# Mutating an antibody Fv against an Asp23/Gls24 family protein

The target is an Asp23/Gls24 family envelope stress response protein from Actinomycetota, possibly a single domain of it.

Target sequence: MSEQIEIDGTTLSPAVLEKIVSVAATGIDGVSALGGAGIAGLVQKAGRHEIDVALDESGGIVVTIHIQVTYGRPIRDIAADVRCAVSDAITGQVGRPVSAVDIFVDAISFDE

Starting Fv, numbered sequentially along each chain: VH: QVQLVQSGAELKKPGSSVKVSCKASGYTFTDYAFNWVKQAPGQGLEWIGRINHGRGETHYNQDFKDKATLTVDKSTNTAYMELSSLRSEDTAVYYCARVEDFGLDDWGQGTLVTVSS VL: DIQMTQSPSTLSASVGDRVTITCKASENVFVLLSWYQQKPGKAPKLLIYGADSLQTGVPSRFSGSGSGTDFTLTISSLQPDDFATYYCGQLNGLSATFGQGTKVEVK

Folding the sequences together gives this model.
């Protein structure tokens, strides 16, 4: 995890990029929360970040995101929607290509 | 310490051109682009464009693409904005600024350009 | 292009008042919204970036909120130094746009 990422004449803290990703992902129908903050101890290693943003060797952005989903919609469809939304948000706002959006579904919520 | 020092005030006639400079110091030059902002008397802020100081890549507000030309001199850490075919509505204070975290976090002191017949 | 609409255009307030200024974007800017303060004869000063992150050196009475298209700047208890004009602005990898400004003046 880098403290800063240099993008086309700006230096970014990961916090701004993480906020963009968070807004994009939580706007998707079927996403109930980010990460496993309420259930991380059940299935996930302690100390994991819900969102990780890095640059690859070509300068593309690589996003890793952990989500919780609401029972109902196929998880594959929720993940595909999240991937598209995150990729579109970064490309549109940051102006840099997205190399990957790696999505981990940490939990299923039944109380939605 | 981040400093952006702009060239002094200019008094120009209609039809002429002006070149405003912005010298940067106190930060790693290759990490930040130069942004230019216009503020006409009594008016708000209007973004003109941005230039990447390392590669010379530019992005312009469409309203200014035929008015402003942005350049950089990497050897002196200086950005320039040239305004062409000056008219009275070009009278304004022009600011340079750097961007960090998508905010304009440091600004030059401004350069007043007055276009008077 | 993205349009930024501030309200109100002018606000009369007294020291100690809670001041709220709003900014609406014409399309989703996620959290790429900043707030600036400008006093007469001076360059603008960044207060808030990323919608809600306080710039170093800015007093904690300033706060920002919002995402998407609707954003708010709040001054929890107005001080004499806070009479100024405030601008919202969005800046992304391609362009930037400012709101038209809100002048906060002595009641």
């Amino acid at each position: 995890m880098s403290e800063q990422i240099e993008i086309d004449g700006t230096t970014l803290s990961p916090a701004v990029l993480e906020k963009i990703v968070s807004v994009a992902a939580t706007g998707i129908d079927g996403v109930s929360a980010l990460g496993g903050a309420g259930i991380a101890g059940l299935v996930q290693k302690a100390g994991r970040h819900e969102i990780d943003v890095a640059l690859d060797e070509s300068g593309g952005i690589v996003v890793t995101i952990h989500i919780q989903v609401t029972y109902g919609r196929p998880i594959r469809d929720i993940a595909a929607d999240v991937r598209c939304a995150v990729s579109d948000a970064i490309t549109g706002q940051v102006g840099r290509p997205v190399s990957a959006v790696d999505i981990f579904v940490d939990a299923i919520s039944f109380d939605e | 310490q981040v400093q952006l020092v702009q060239s002094g005030a200019e008094l120009k006639k209609p039809g002429s051109s002006v070149k405003v400079s912005c010298k940067a110091s106190g930060y790693t030059f290759t990490d930040y682009a130069f942004n230019w902002v216009k503020q006409a008397p009594g008016q708000g802020l209007e973004w003109i464009g941005r230039i990447n100081h390392g590669r010379g890549e530019t992005h312009y507000n469409q309203d200014f693409k035929d008015k402003a030309t942005l350049t950089v001199d990497k050897s002196t850490n200086t950005a320039y904005m040239e305004l062409s075919s000056l008219r009275s509505e070009d009278t304004a204070v022009y600011y340079c600024a750097r961007v960090e975290d998508f905010g304009l976090d440091d600004w030059g002191q401004g350069t007043l350009v007055t276009v008077s017949s | 292009d993205i349009q930024m609409t501030q309200s109100p255009s002018t606000l009369s307030a007294s020291v100690g008042d809670r001041v709220t200024i709003t900014c609406k974007a014409s399309e989703n800017v996620f959290v790429l919204l900043s707030w600036y303060q400008q006093k007469p004869g001076k360059a603008p000063k960044l207060l808030i970036y990323g919608a809600d992150s306080l710039q170093t050196g800015v007093p904690s009475r300033f706060s920002g909120s919002g995402s998407g298209t609707d954003f708010t700047l709040t001054i929890s208890s107005l001080q004499p130094d806070d009479f100024a004009t405030y601008y919202c602005g969005q800046l992304n990898g391609l362009s930037a746009t400012f709101g038209q400004g809100t002048k906060v003046e002595v009641k």

All structures and binding outcomes here are computed predictions, not measurements.

## Round 1: VH F102S and VL S53E

VH F102, in CDR-H3, rests against target L12 and V94, while VL S53, in CDR-L2, hydrogen-bonds to target K19. For the F102S/S53E variant, we'd expect binding to be on par with the running best's, so the starting design stays.

S102 only grazes L12, and E53 forms a salt bridge with K19. VH Y32 loses target T11, and VL G50 loses its backbone hydrogen bond to K19. The new charge pair may offset the lost hydrophobic contact, or neither may matter much.

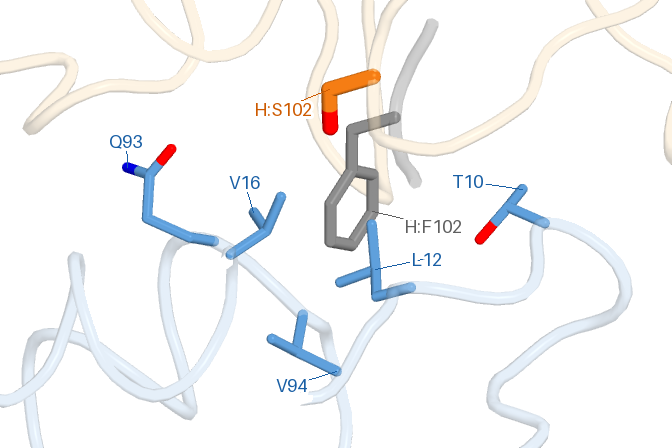
VH F102S near target L12 and V94, with the old side chain gray, the new one orange and target residues blue. Throughout, dashed lines are the polar contacts of just the one model drawn; the description keeps to bonds found in a majority of the models.

## Round 2: VH R55Y and VL F30I

VH R55, in CDR-H2, makes a salt bridge with target D8. VL F30, in CDR-L1, covers a helical patch formed by target I20, V23, A24, A89 and Q93. With R55Y and F30I, the binder is predicted to hold the target about as strongly, and neither is kept.

Y55 finds no lasting partner. I30 retains the patch except for A24, and VL N28 gains a backbone hydrogen bond to Q93. The D8 salt bridge looks dispensable, and isoleucine seems an adequate cover for this largely nonpolar surface.

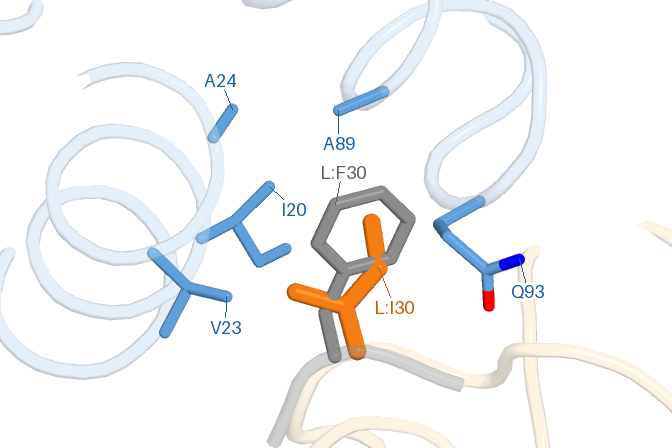
VL F30I beside target I20, V23, A24, A89 and Q93.

## Round 3: VH R55K and VH V99E

VH R55 still pairs with target D8, and VH V99, in CDR-H3, lies against target T10. The short version for R55K plus V99E: likely better binding. Both enter the running best.

K55 has no stable contact in this model, and E99 hardly reaches T10, so the new side chains don't explain the gain. Elsewhere, VH D31 gains a backbone-to-backbone hydrogen bond with target T11 and VH D101 settles against S13, while VH A33 eases off G9. The loops may sit better along the target strand.

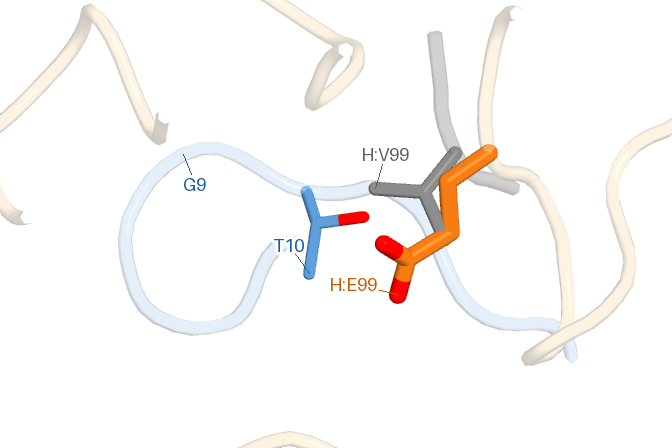
VH V99E near target G9 and T10.

## Round 4: VH D31Y and VH D101N

VH D31, in CDR-H1, bonds to target T11 through the backbone but sits near the like charge of E6. VH D101, in CDR-H3, bonds to T11 and S13 and touches L12 and V16. With D31Y and D101N, the predicted interaction is essentially undisturbed, and the running best stands.

Y31 keeps the T11 bonds and leans on E6. N101 keeps most of the aspartate's contacts, dropping a hydrogen bond to S13. Neither negative charge appears essential, though removing both brings no net benefit here.

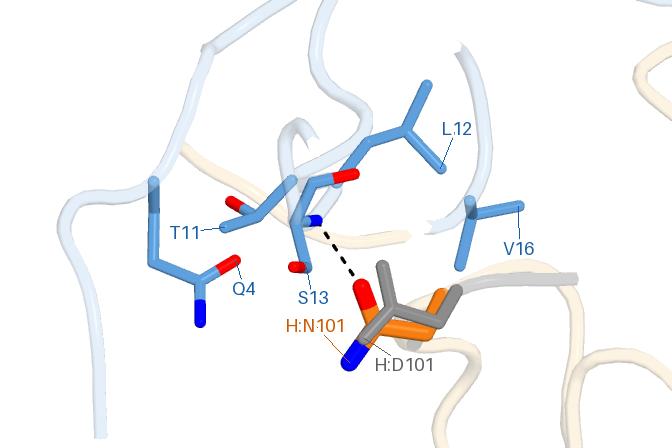
VH D101N alongside target T11, L12, S13 and V16.

## Round 5: VH A33P and VL F30Y

VH A33, in CDR-H1, just brushes target G9 and T10, and VL F30 covers the helical patch around I20. The A33P/F30Y variant gives a predicted affinity gain and becomes the running best.

P33 now sits against T10, while Y30 touches the same residues as phenylalanine. Proline restricts the backbone and may hold CDR-H1 in a useful shape, but the tyrosine could contribute too.

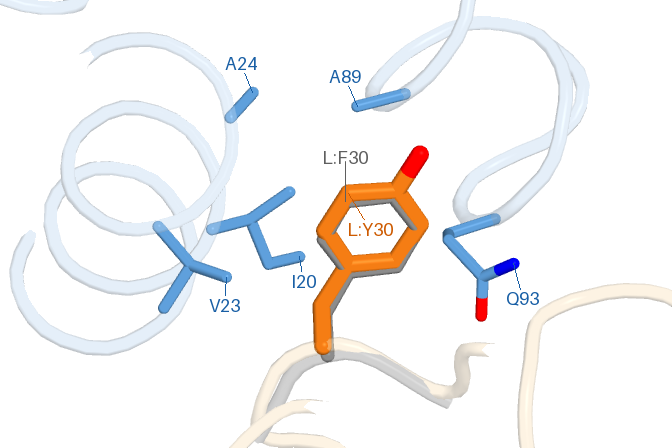
VL F30Y against target I20, V23, A24, A89 and Q93.

## Round 6: VL Y30L and VL Y49T

VL Y30 spans the helical patch, and the framework residue VL Y49 contacts target V16. In silico, the Y30L/Y49T variant's affinity falls far below the running best's, so both are dropped.

L30 keeps A89 and Q93 but lets go of I20, V23 and A24, and T49 no longer reaches V16. Together they uncover much of one helix face, which probably explains the drop. Isoleucine was tolerated at VL 30 in round 2, so this doesn't show that a ring is required there.

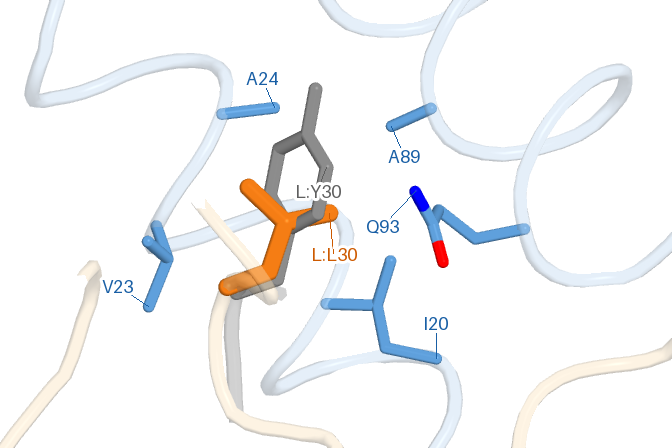
VL Y30L near target I20, V23, A24, A89 and Q93.

## Round 7: VH Y32G and VL D52S

VH Y32, in CDR-H1, rests on target T11, and VL D52, in CDR-L2, forms a salt bridge with target K19. For the Y32G/D52S variant, we'd expect weaker binding than the running best's. Neither is carried forward.

G32 only skims T10, and S52 only skims K19. VH D31 also loses its backbone bonds to T11, and VH K55 loses a contact with D8. A floppier CDR-H1 and a missing charge pair are both plausible causes.

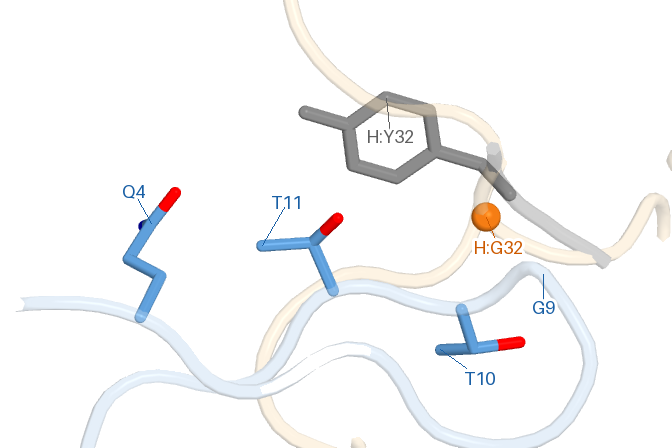
VH Y32G near target G9, T10 and T11.

## Round 8: VL V31L and VL N92Q

VL V31, in CDR-L1, fits against target K19 and I20, and VL N92, in CDR-L3, against target Q93. Given V31L and N92Q, this binder is predicted to bind far less strongly, and the pair is discarded.

The model can't place the binder reliably, so there are no new contacts to interpret. Each mutation adds a carbon, and crowding against the helices is a possibility, but only a guess.

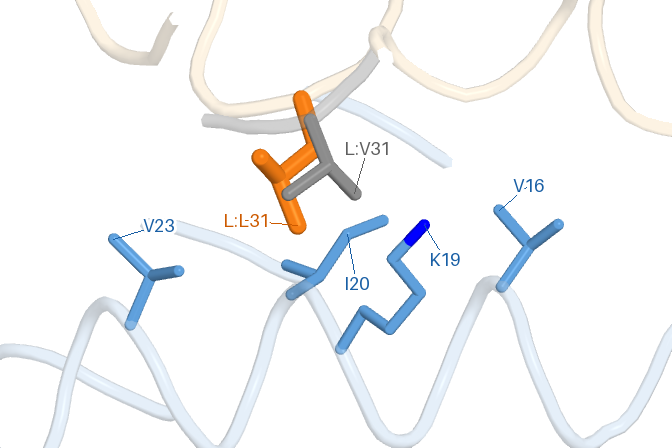
VL V31L with target V16, K19, I20 and V23.

## Round 9: VH N52L and VH K55G

In CDR-H2, VH N52 hydrogen-bonds to target T10 and the D8 backbone and touches G9, while VH K55 lies against D8. The short version for N52L plus K55G: likely no change. The running best stays.

L52 makes only glancing contact with D8, and G55 makes no stable contact. VH H53 picks up G9, VH E57 comes near the like charge of D8, and VH D31 loses a bond to T11. That these losses cost so little suggests the grip on this target loop is secondary.

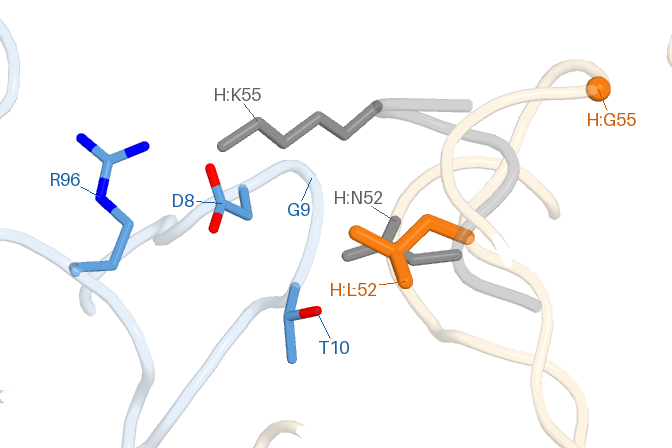
VH N52L and K55G near target D8, G9 and T10.

## Round 10: VH T30I and VL S53D

VH T30, in CDR-H1, scarcely meets target G9, and VL S53 hydrogen-bonds to target K19. T30I and S53D leave the modelled interaction about as strong as before, and neither is adopted.

I30 remains at the fringe, and D53 makes a salt bridge with K19. As in round 1, an acid at VL 53 brings no net gain, perhaps because VL D52 already balances that lysine.

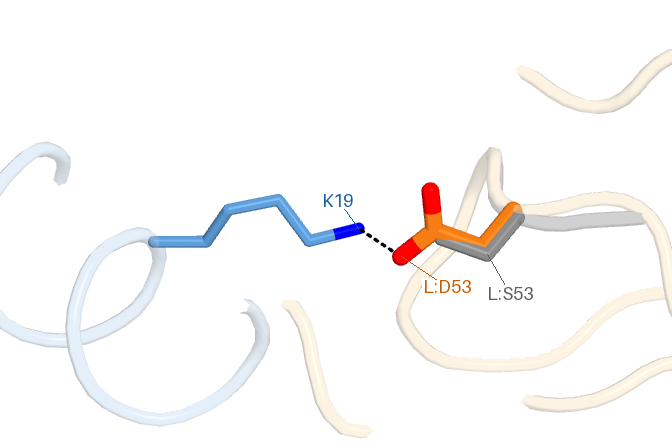
VL S53D next to target K19.

## Round 11: VH D31T and VH D101S

VH D31 holds target T11 through the backbone, still close to acidic E6. VH D101 touches target L12, S13 and V16 and hydrogen-bonds to S13. The D31T/D101S variant shows a predicted affinity gain, and both mutations join the running best.

T31 contacts E6, keeps the backbone bonds and adds a hydrogen bond to T11. S101 gives up the packing but bonds to the backbones of T11 and S13, and VH E100 now touches T11. Round 4 also removed both charges without a gain, so the fit of small hydroxyl side chains along the strand may matter more than neutrality alone.

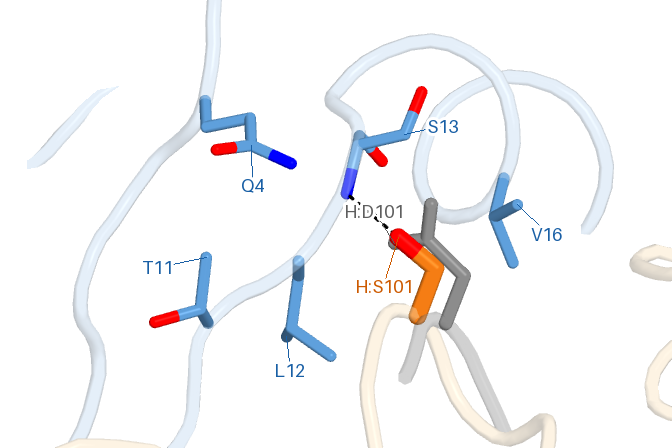
VH D101S alongside target T11, L12, S13 and V16.

## Round 12: VH G54N and VL D52L

VH G54, in CDR-H2, lightly brushes target G9, and VL D52 pairs with target K19. In silico, the G54N/D52L variant's affinity declines sharply, so the running best is unchanged.

N54 bonds to E6 and touches G9, and VH R50 gains a bond to T10. However, L52 hardly contacts K19, VL G50 loses its bond to that lysine, and VH T31 loses one to T11. Both replacements of D52 come with weaker predicted binding, which points to the salt bridge, although neither is tested alone.

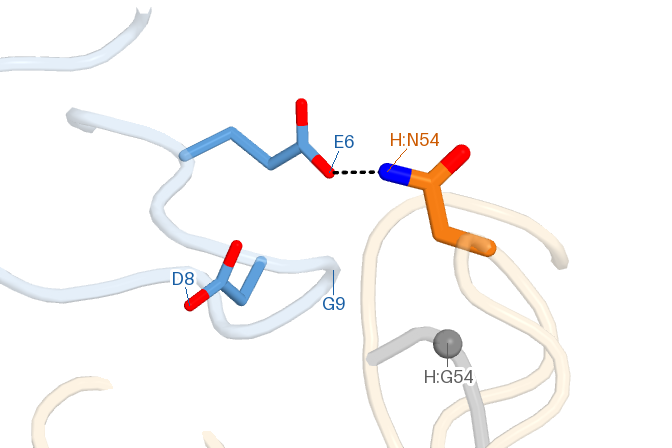
VH G54N near target E6, D8 and G9.

## Round 13: VH S101A and VL G93L

VH S101 bonds to the backbones of target T11 and S13. VL G93, in CDR-L3, makes a backbone-to-backbone hydrogen bond with target Q93. For the S101A/G93L variant, we'd expect much weaker binding than the running best's, and it is set aside.

L93 keeps its backbone bond and adds contact with L12 and V94. A101 loses its hold on the target, VH E100 loses Q4 and T11, and VH F102 gains V16 and L17. CDR-H3 seems to shift, whether from losing the serine hydroxyl or from leucine pressing in near L12.

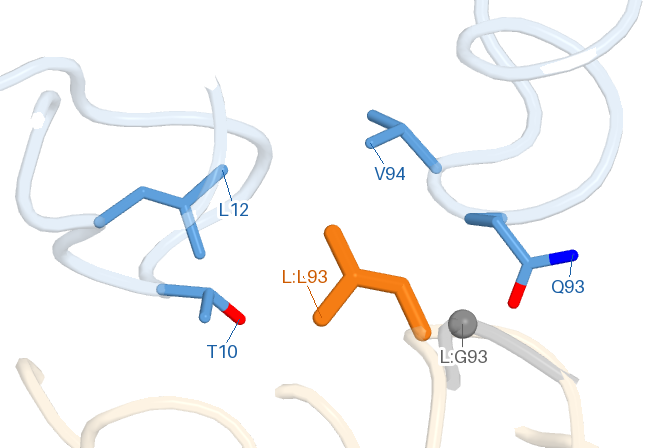
VL G93L near target L12, Q93 and V94.

## Round 14: VH P33Q and VL N28Y

VH P33 sits against target T10, while VL N28, in CDR-L1, only grazes target Q93. With P33Q and N28Y, the binder is predicted to bind far more weakly, and neither is retained.

Q33 hydrogen-bonds to T10, and Y28 reaches V23. Yet VH T31 loses its backbone pairing with T11, VH Y32 leaves T11, and VH N52 leaves G9. These losses cluster around VH 33, suggesting that proline organizes its neighbors, though Y28 may share the blame.

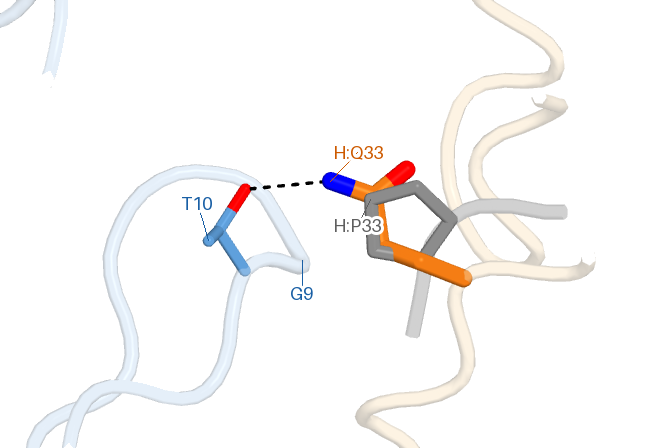
VH P33Q near target G9 and T10.

## Round 15: VH T31G and VL G93Y

VH T31 touches target E6 and bonds to T11 through both backbone and side chain. VL G93 offers only its backbone bond to target Q93. The short version for T31G plus G93Y: likely better binding. This is the new running best.

G31 keeps the backbone bonds to T11, so a side chain seems optional there. Y93 keeps the Q93 bond and lies across G92, V94 and G95, while VH R50 and F102 gain contacts with T10. The added aromatic surface plausibly helps, but it isn't isolated from T31G. Unlike leucine in round 13, the ring avoids L12, so where the bulk goes may matter.

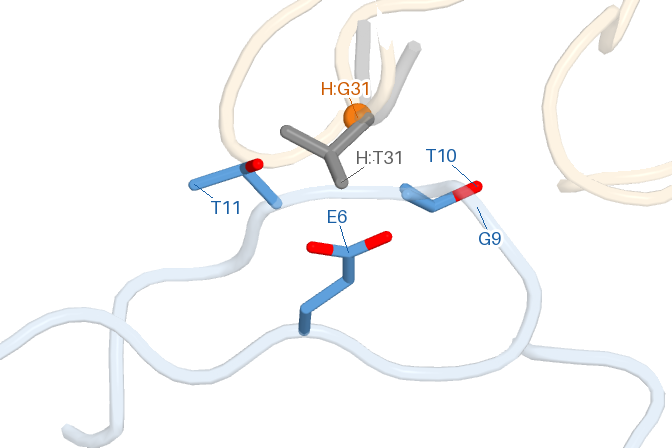
VH T31G near target E6, G9, T10 and T11.

## Round 16: VH G31I and VH P33L

VH G31 bonds to target T11 through the backbone, and VH P33 rests against T10. Due to G31I and P33L, the modelled interaction is undermined, and the running best stays.

L33 still touches T10, but I31 disengages. VH Y32, R50 and N52 lose contacts with T11, T10 and G9, respectively. VH 31 has accommodated both tyrosine and branched threonine, so size alone is a poor explanation. The resemblance to round 14 points more toward losing the proline.

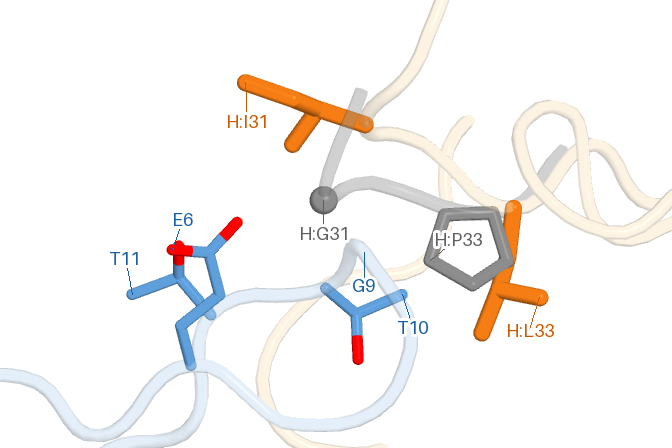
VH G31I and P33L near target E6, G9, T10 and T11.

## The best design and what the target wants

The round 15 design is the best overall, with a confidently modelled interface and far stronger predicted binding than the start. It carries VH D31G, A33P, R55K, V99E and D101S, plus VL F30Y and G93Y.

Final sequences: VH: QVQLVQSGAELKKPGSSVKVSCKASGYTFTGYPFNWVKQAPGQGLEWIGRINHGKGETHYNQDFKDKATLTVDKSTNTAYMELSSLRSEDTAVYYCAREESFGLDDWGQGTLVTVSS VL: DIQMTQSPSTLSASVGDRVTITCKASENVYVLLSWYQQKPGKAPKLLIYGADSLQTGVPSRFSGSGSGTDFTLTISSLQPDDFATYYCGQLNYLSATFGQGTKVEVK

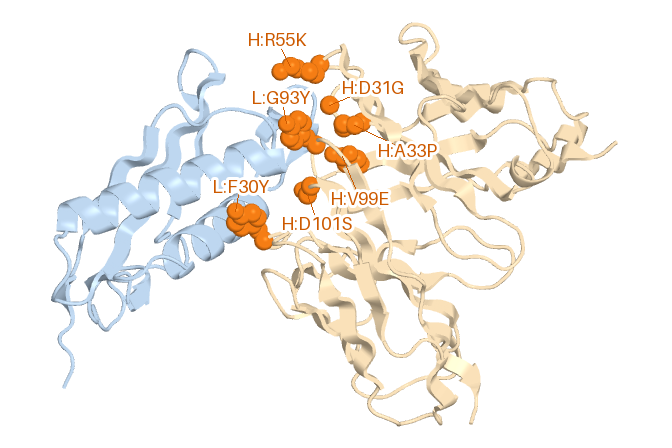
The final complex, with the target pale blue, the binder pale orange and side chains that differ from the start as orange spheres.

Along the target's T10 to S13 stretch, the predictions favor backbone hydrogen bonding. That goes with glycine or threonine at VH 31, tyrosine at VH 32, proline at VH 33 and serine at VH 101. The contacts of CDR-H2 with the D8 loop seem more negotiable.

On the helices, they favor broad hydrophobic cover: VL Y30 over I20, V23, A24 and A89, VL Y49 on V16, and VL Y93 across G92, V94 and G95 with its backbone bond to Q93 intact. Target K19 appears to want an acid at VL 52, while another at VL 53 adds no clear benefit.

They argue against replacing VH P33 or VL D52, shrinking VL Y30 and Y49 together, or enlarging VL V31 and N92 together. Mutations all come in pairs, so single-position preferences remain inferences. Still, new contacts repeatedly fail to improve predicted binding when the existing hold on T11 or K19 slips.